Reading a minibinder interface, one trial at a time

The surface our binder covers is a patch of helices, with an adjoining loop, on a DUF1320 domain-containing protein from Mucilaginibacter. The binder is a 74-residue helical miniprotein. Every structure and every effect on binding here comes from a prediction model, so these are plausible estimates and not measurements.

Target sequence: MAFISKDDLTSLMYEEDMDAITEGKDEEITGDTGAIAIGITEAKGYLNRFDTAVLFAREENERDPLLVETCKSLALYYLTKKCAPNQNVKDIRAAANDARIWLAKVQSGKLTPIGWPLKAAPEANTFFHVSSYPKRKNNI

Starting binder: GDDDDDDEDVLFLAAVIDNSIDYRRRRRAGDDDDDDDDIEVLSMLLSILYDFFGDDDENRELIDRAADRFRAAA

In silico complex, binder last:
């Protein structure tokens, strides 16, 4: 059960074109090692400070729309690279690059999407620096 | 243009793997399930990089360096 579907991809490539380049083999799109799974895997690679199990389990209108577009752009890029490597895919590559730039900003913390589930902090990280804060750090 | 592009993809993705490893190392040691998920995702991403980009010698060298960092951190 994938976060995005083949139908989601039809906003970026006509279904007939996807069927042609895969020769009707939907597993190249939706299989366990298909383009959707690959695109989602790349996106998750940026997002390890978030609870990606929760984030990617959202469905339909509960999905983050920028994350959906990001995963679609990556999935389509890998689909064309896998199944249509000789085609000129300049727009598809540009969309994938935009997706990666956005993910990198999220990874670095330059952008912090509101409402994304963060991973739970370990409770062992309850040391506030107040109780362990040294008043002097100089070694004379 | 002529500069198609796989090189830039691999450099970017290798940096992503490095950043993910650095984030994981900075977290306090814990035994929560999130650490295992991160390792699985990064391992799958490395496999994807080898599958799609590993035939080119320059790209393979970049991926190998990211894989070495991942192995040392795992």
């Amino acid at each position: 059960m994938a976060f995005i579907s083949k139908d989601d991809l039809t906003s970026l490539m006509y279904e007939e074109d996807m069927d042609a380049i895969t020769e009707g083999k939907d597993e190249e799109i939706t299989g366990d090692t298909g383009a959707i799974a690959i695109g989602i895997t790349e996106a998750k690679g940026y997002l390890n400070r978030f609870d990606t199990a929760v984030l990617f389990a959202r469905e339909e209108n509960e999905r983050d729309p920028l994350l959906v577009e990001t995963c679609k752009s990556l999935a389509l890029y890998y689909l064309t690279k896998k199944c249509a490597p000789n085609q000129n895919v300049k727009d598809i590559r540009a969309a994938a690059n935009d997706a990666r730039i956005w993910l990198a900003k999220v990874q670095s913390g330059k952008l912090t999407p509101i409402g994304w589930p963060l991973k739970a902090a370990p409770e062992a990280n309850t040391f506030f620096h107040v109780s362990s804060y040294p008043k002097r750090k100089n070694n004379i | 243009g002529d500069d198609d592009d796989d090189d830039e993809d691999v450099l970017f993705l290798a940096a992503v793997i490095d950043n993910s490893i650095d984030y994981r190392r900075r977290r306090r040691a814990g035994d929560d399930d999130d650490d295992d998920d991160d390792i699985e995702v990064l391992s799958m991403l490395l496999s994807i990089l080898y599958d799609f980009f590993g035939d080119d010698d320059e790209n393979r060298e970049l991926i190998d360096r990211a894989a070495d960092r991942f192995r040392a951190a795992a």

The target offers the aromatic rings of Y46, Y77 and Y78 alongside the positive charges of K81, R93 and R100. The binder's first helix runs from R93 past Y46 to N48, while its second lies along I38, T41 and Y78. Each trial alters the current lead, which at first is the starting binder. Substitutions always refer to binder residues.

Q: What do Y23→K and R28→W do together? Y23, in the first helix, rests against the target's N48 and R49, while R28, in a loop, has no steady partner.

A: Computed binding goes down sharply, and the model cannot place the binder with confidence. Trading a ring for a positive charge beside R49 may be unfavorable, though the tryptophan could also contribute.

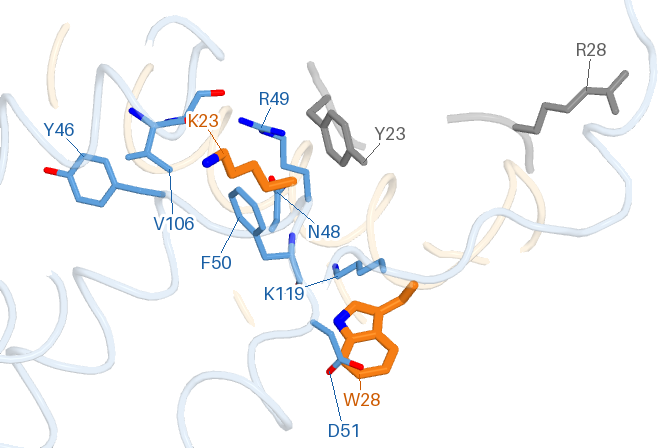
Y23→K and R28→W, overlaid on the lead's pose near target N48 and R49, with old side chains gray, new ones orange and target residues blue throughout the close-ups. These views use one predicted model apiece and draw its polar contacts as dashes; the text goes by what most predictions agree on, which may be fewer bonds.

Q: How about N19→L with S20→H, both in the first helix? N19 only grazes the target's Q107. S20 hydrogen-bonds to Q107 and to the backbone of G45, and its own backbone bonds to N48.

A: This is a large predicted loss, with no reliable pose. A histidine ring may be too bulky so close to the target's backbone, but its effect cannot be separated from the leucine's.

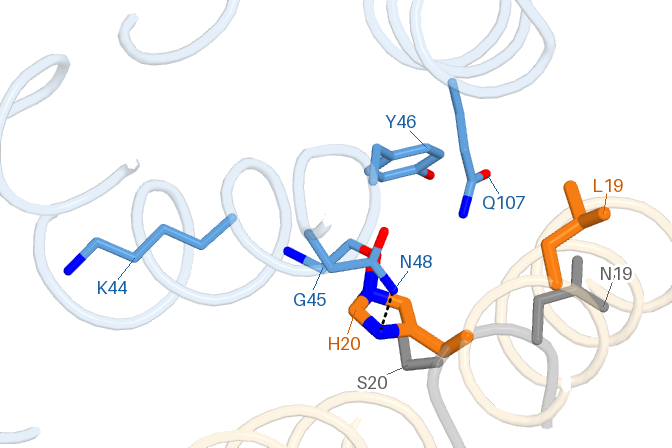
S20→H and N19→L beside target G45, N48 and Q107.

Q: What follows from F53→Y and R65→G? F53, in the second helix, leans on the target's K81, and R65, in the third, makes no lasting contact.

A: Predicted binding is much stronger, and the variant becomes the current lead with both substitutions. Y53 still leans on K81, and G65 has no steady partner. A hydroxyl may suit the charged surroundings, or losing an arginine may favor approach to a positive surface, but the contacts do not explain the gain.

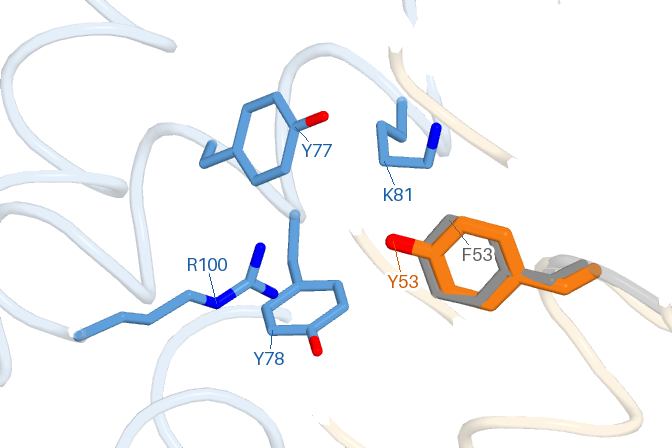
F53→Y with target Y77, Y78, K81 and R100.

Q: What happens with D38→V? This second-helix aspartate sits against the target's N48 and forms a salt bridge with K119.

A: The variant scores far below the lead, and its placement becomes uncertain. Valine cannot pair with a lysine's charge, and its branched shape is less suited to these polar neighbors, so the aspartate probably helps anchor this end of the helix.

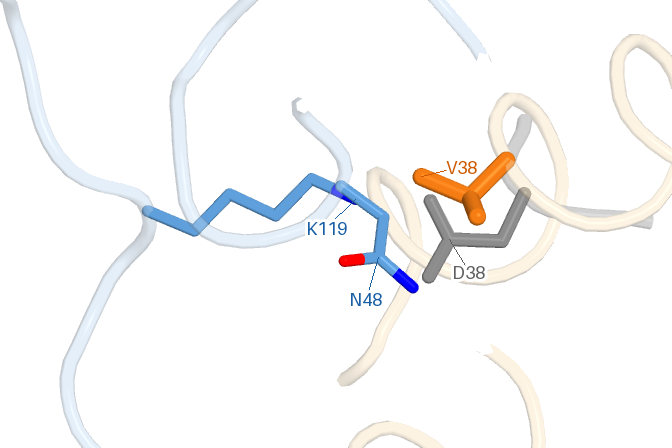
D38→V, overlaid on the lead's pose, with target N48 and K119.

Q: And L13→V? The leucine reaches from the first helix to the target's E42.

A: The substitution is predicted to weaken binding greatly. V13 merely brushes E42 and R100, although the binder's V16 picks up contact with G45. Both side chains are nonpolar, so the likely problem is reach: valine is a carbon shorter and leaves the space poorly filled.

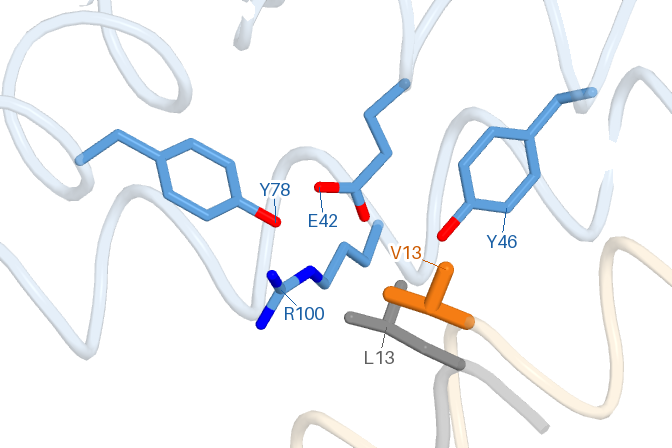
L13→V among target E42, Y46, Y78 and R100.

Q: What comes of V16→Y with Y53→W? V16, midway along the first helix, touches the target's Y46 and bonds to Q107 through its backbone. Y53 lies against K81.

A: Computed binding goes down steeply, and no trustworthy pose emerges. Both side chains grow, and either could crowd the interface. A tyrosine in place of the compact valine seems especially likely to push the helix away.

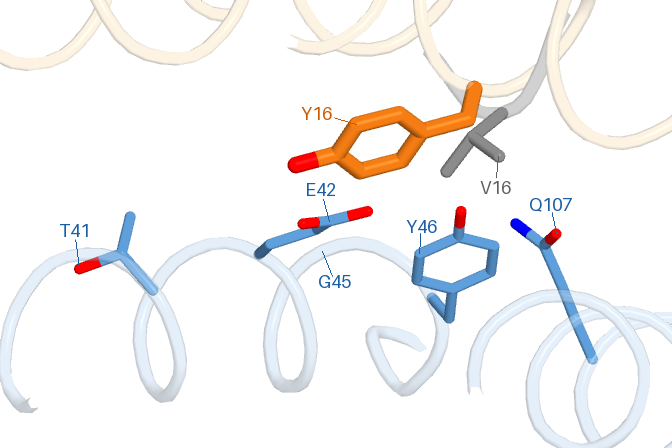
V16→Y near target G45, Y46 and Q107.

Q: How do D5→E and V16→I fare? D5, early in the first helix, holds the target's R93 through packing, a salt bridge and a backbone hydrogen bond. V16 still meets Y46 and Q107.

A: Predicted binding is much weaker. Yet E5 keeps all of the aspartate's interactions, and I16 keeps the valine's while adding A104. The binder's S20 exchanges its bond to Q107 for one to N48, hinting that the extra bulk nudges the helix. The contacts alone hardly account for so large a change.

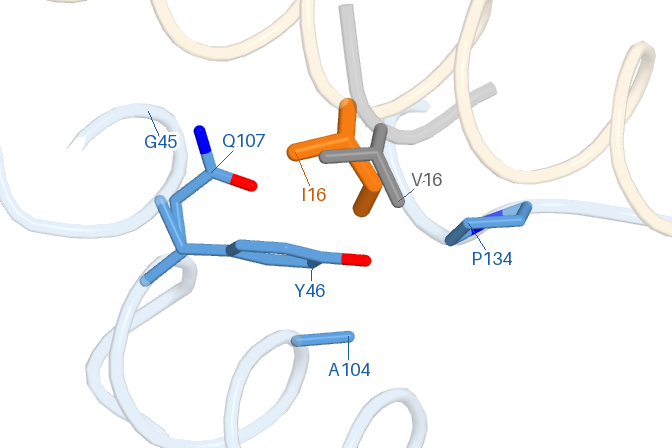
V16→I with target G45, Y46, A104, Q107 and P134.

Q: What does F12→W bring? The phenylalanine, in the first helix, nestles among the target's Y46, R100 and A104.

A: It brings a clear predicted gain, and W12 joins the current lead. The tryptophan hydrogen-bonds to Y46, stays against R100 and A104, and reaches I101, Y133 and P134. The binder's A15 now meets Y133, while N19 touches S131 and bonds to the backbone of S132. The broader ring, with its hydrogen-bond donor, appears to link the target's helices with the loop near its C-terminus.

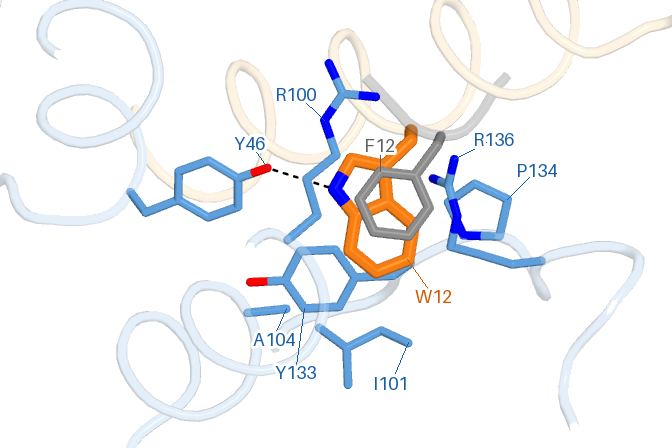
F12→W among target Y46, R100, I101, A104, Y133 and P134.

Q: Where does S20→N lead? The serine has its hydrogen bonds to the target's G45, N48 and Q107.

A: Computed binding holds about steady, and the lead keeps serine. N20 preserves the bonds to G45 and N48 and engages N48 further with its side chain. It lets go of Q107, and the binder's D38 no longer rests on N48. These exchanges seem to cancel.

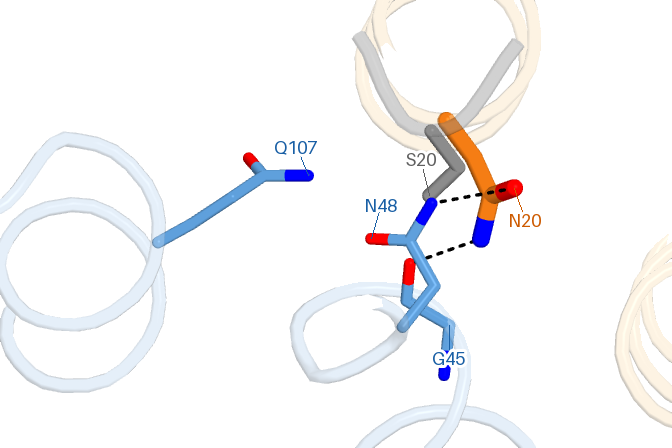
S20→N beside target G45, N48 and Q107.

Q: What about Y53→G? The tyrosine's contact is with the target's K81.

A: Predicted binding is far weaker, and the binder adopts a different pose, in which G53 has no steady partner. Glycine removes the ring that lay along the lysine and may also loosen the end of the second helix.

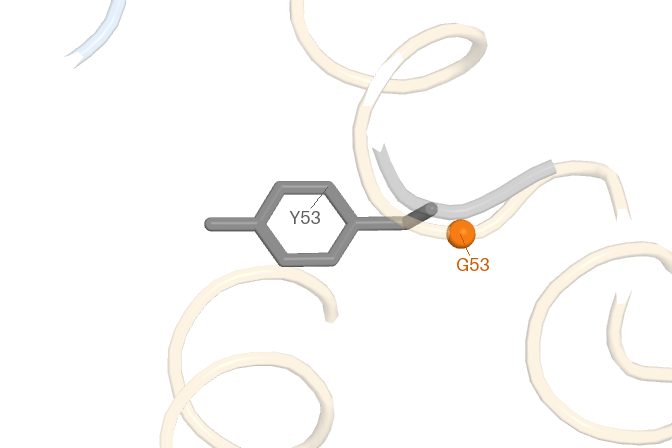
Y53→G, with the earlier binder overlaid on the variant's pose and no target residue near enough to draw.

Q: What is the effect of E8→Q with V16→I? In the current lead, E8 of the first helix forms salt bridges with the target's R93 and R136, lies against R136 and K137, and bonds to the backbone of K137. V16 fits against G45, Y46 and Y133.

A: The pair scores clearly below the lead. Q8 has only a hydrogen bond to R93, and I16 touches only Y46. The binder's W12 loses Y133 and P134, and A15 loses Y133. The target's C-terminal loop seems to disengage, whether from the missing charge, the added bulk or both.

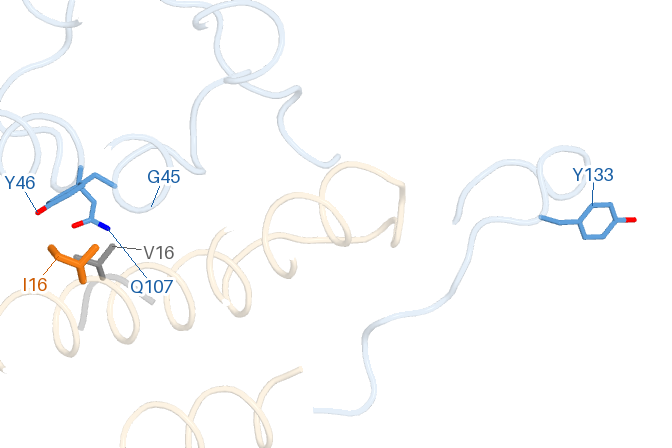
V16→I with target G45, Y46, Q107 and Y133.

Q: How does the design respond to R28→M and F52→L? R28 now touches the target's E123, and F52, in the second helix, sits among I38, Y78, K81 and K82.

A: There is little predicted change, and neither substitution is kept. M28 has no steady contact, and L52 retains only Y78. Elsewhere the binder's W12 loses I101 and I48 loses Y78, while D9 gains a salt bridge to K81. That bridge may offset the lost packing, and a nonpolar leucine seems an adequate stand-in for the ring.

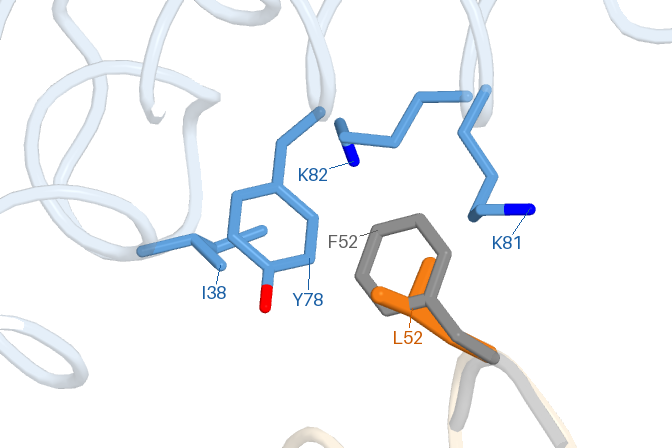
F52→L among target I38, Y78, K81 and K82.

Q: And R24→M with F52→K? R24, in the first helix, has no regular partner, while F52 occupies that same site by the target's I38, Y78, K81 and K82.

A: The predicted loss is large, and the pose is unresolved. Lysine would put a positive charge beside K81 and K82, where nonpolar side chains sit comfortably. That is the likelier cause, although the methionine is not tested alone.

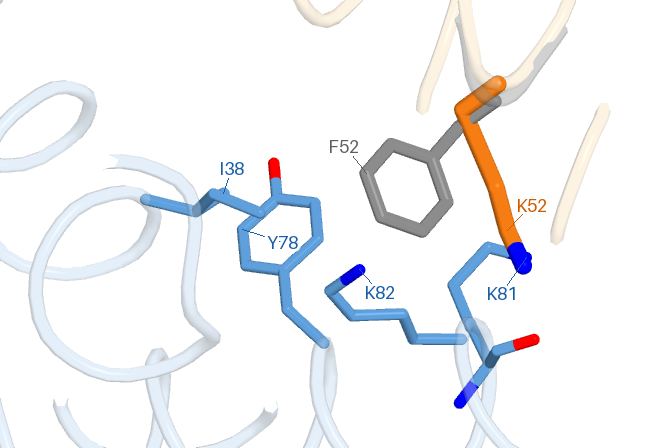
F52→K, overlaid on the lead's pose, with target I38, Y78, K81 and K82.

Q: What do E8→N and V16→N produce? E8 engages the target's R93, R136 and K137, and V16 meets G45, Y46 and Y133.

A: Together they are predicted to weaken binding considerably. N8 touches only P134. N16 stays against G45 and Y46 and forms hydrogen bonds involving E42 and Y46, but leaves Y133. The binder's L45 gains T41, yet the D9 bridge to R93, the W12 bond to Y46 and the N19 bond to S132 all vanish. The new polar contacts apparently cannot replace the charge and the snug nonpolar fit.

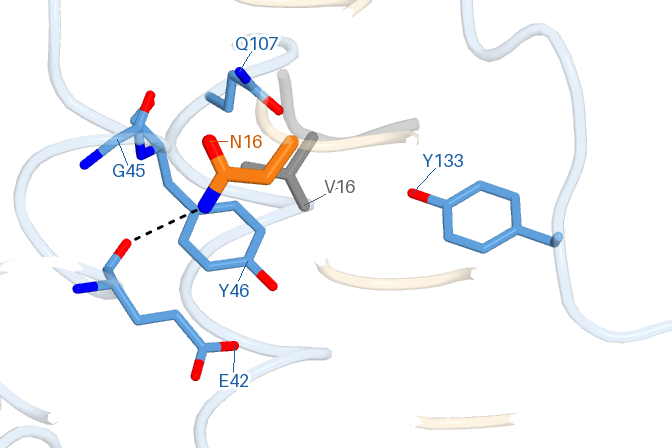
V16→N near target E42, G45, Y46 and Y133.

Q: What happens with D5→P? The aspartate packs against the target's R93, with both a salt bridge and a backbone hydrogen bond.

A: Predicted binding is essentially unchanged, and the lead keeps D5. Proline gives up the salt bridge but preserves the packing and the backbone bond. It is often tolerated at the start of a helix, and the binder's E8 and D9 probably supply enough charge for R93.

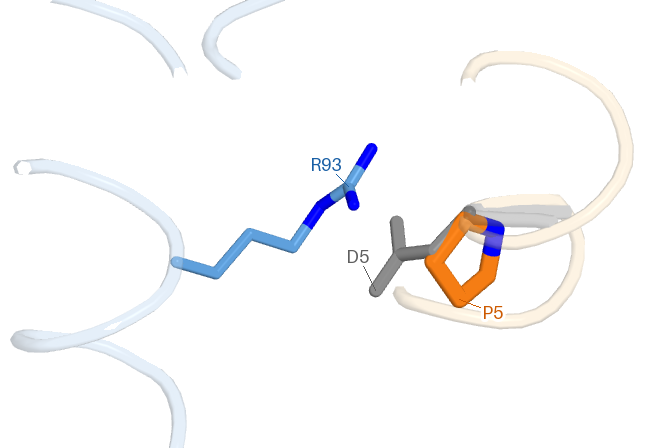
D5→P beside target R93.

Q: What about S20→A with V41→L? S20 bonds to the target's G45, N48 and Q107, and V41, in the second helix, touches K44.

A: The variant scores about level with the lead and is not carried forward. A20 keeps only the backbone bond to N48, L41 adds T41 to its contact with K44, and the binder's D38 stops packing against N48. Either the serine's hydroxyl matters little or the leucine compensates for it.

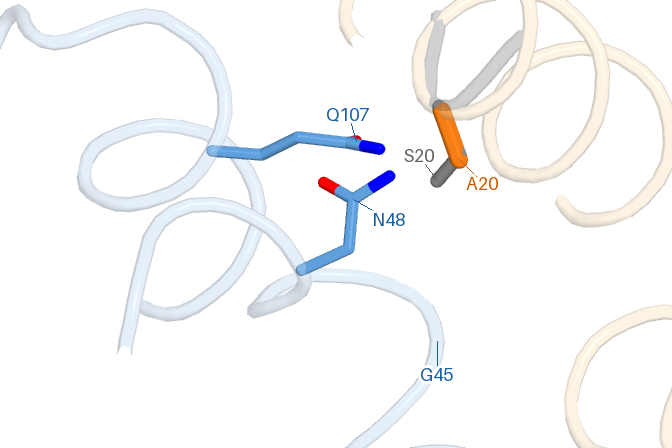
S20→A with target G45, N48 and Q107.

The best design overall carries F12→W, F53→Y and R65→G. Its predicted binding is much stronger than that of the start, and its modelled interface is confident.

Final binder: GDDDDDDEDVLWLAAVIDNSIDYRRRRRAGDDDDDDDDIEVLSMLLSILYDFYGDDDENRELIDGAADRFRAAA

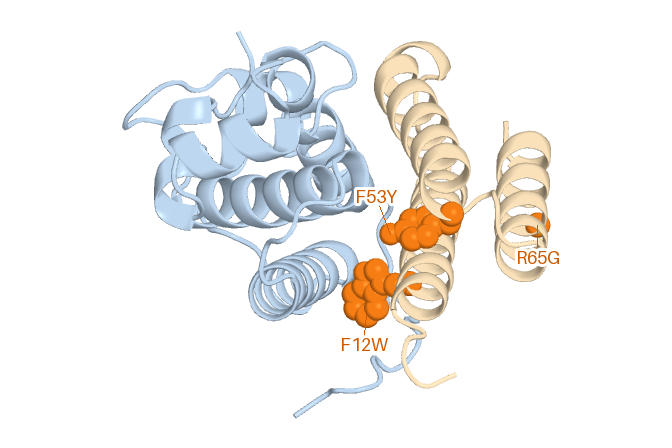
The whole final complex, with the target pale blue, the binder pale orange and side chains that differ from the start as orange spheres.

What does this target want? The predictions favor a first helix with tryptophan at binder position 12, bridging the target's Y46 and Y133, a leucine at 13 long enough to reach E42, and a compact valine at 16. Every replacement of that valine accompanies a predicted loss, though always alongside another substitution. They also favor acids facing the target's positive residues: D38 for K119, and probably E8 for R93 and R136. On the second helix, they favor a nonpolar side chain at 52 and an aromatic one at 53, with tyrosine in the best design.

Positions 5, 20, 28 and 41 look more forgiving, with 20 accepting modest side chains. The predictions argue against shortening L13, replacing D38 with valine or stripping position 53 to glycine. Less certainly, they argue against bulky rings at 16 or 20 and lysine at 23 or 52, where the target already presents positive charge.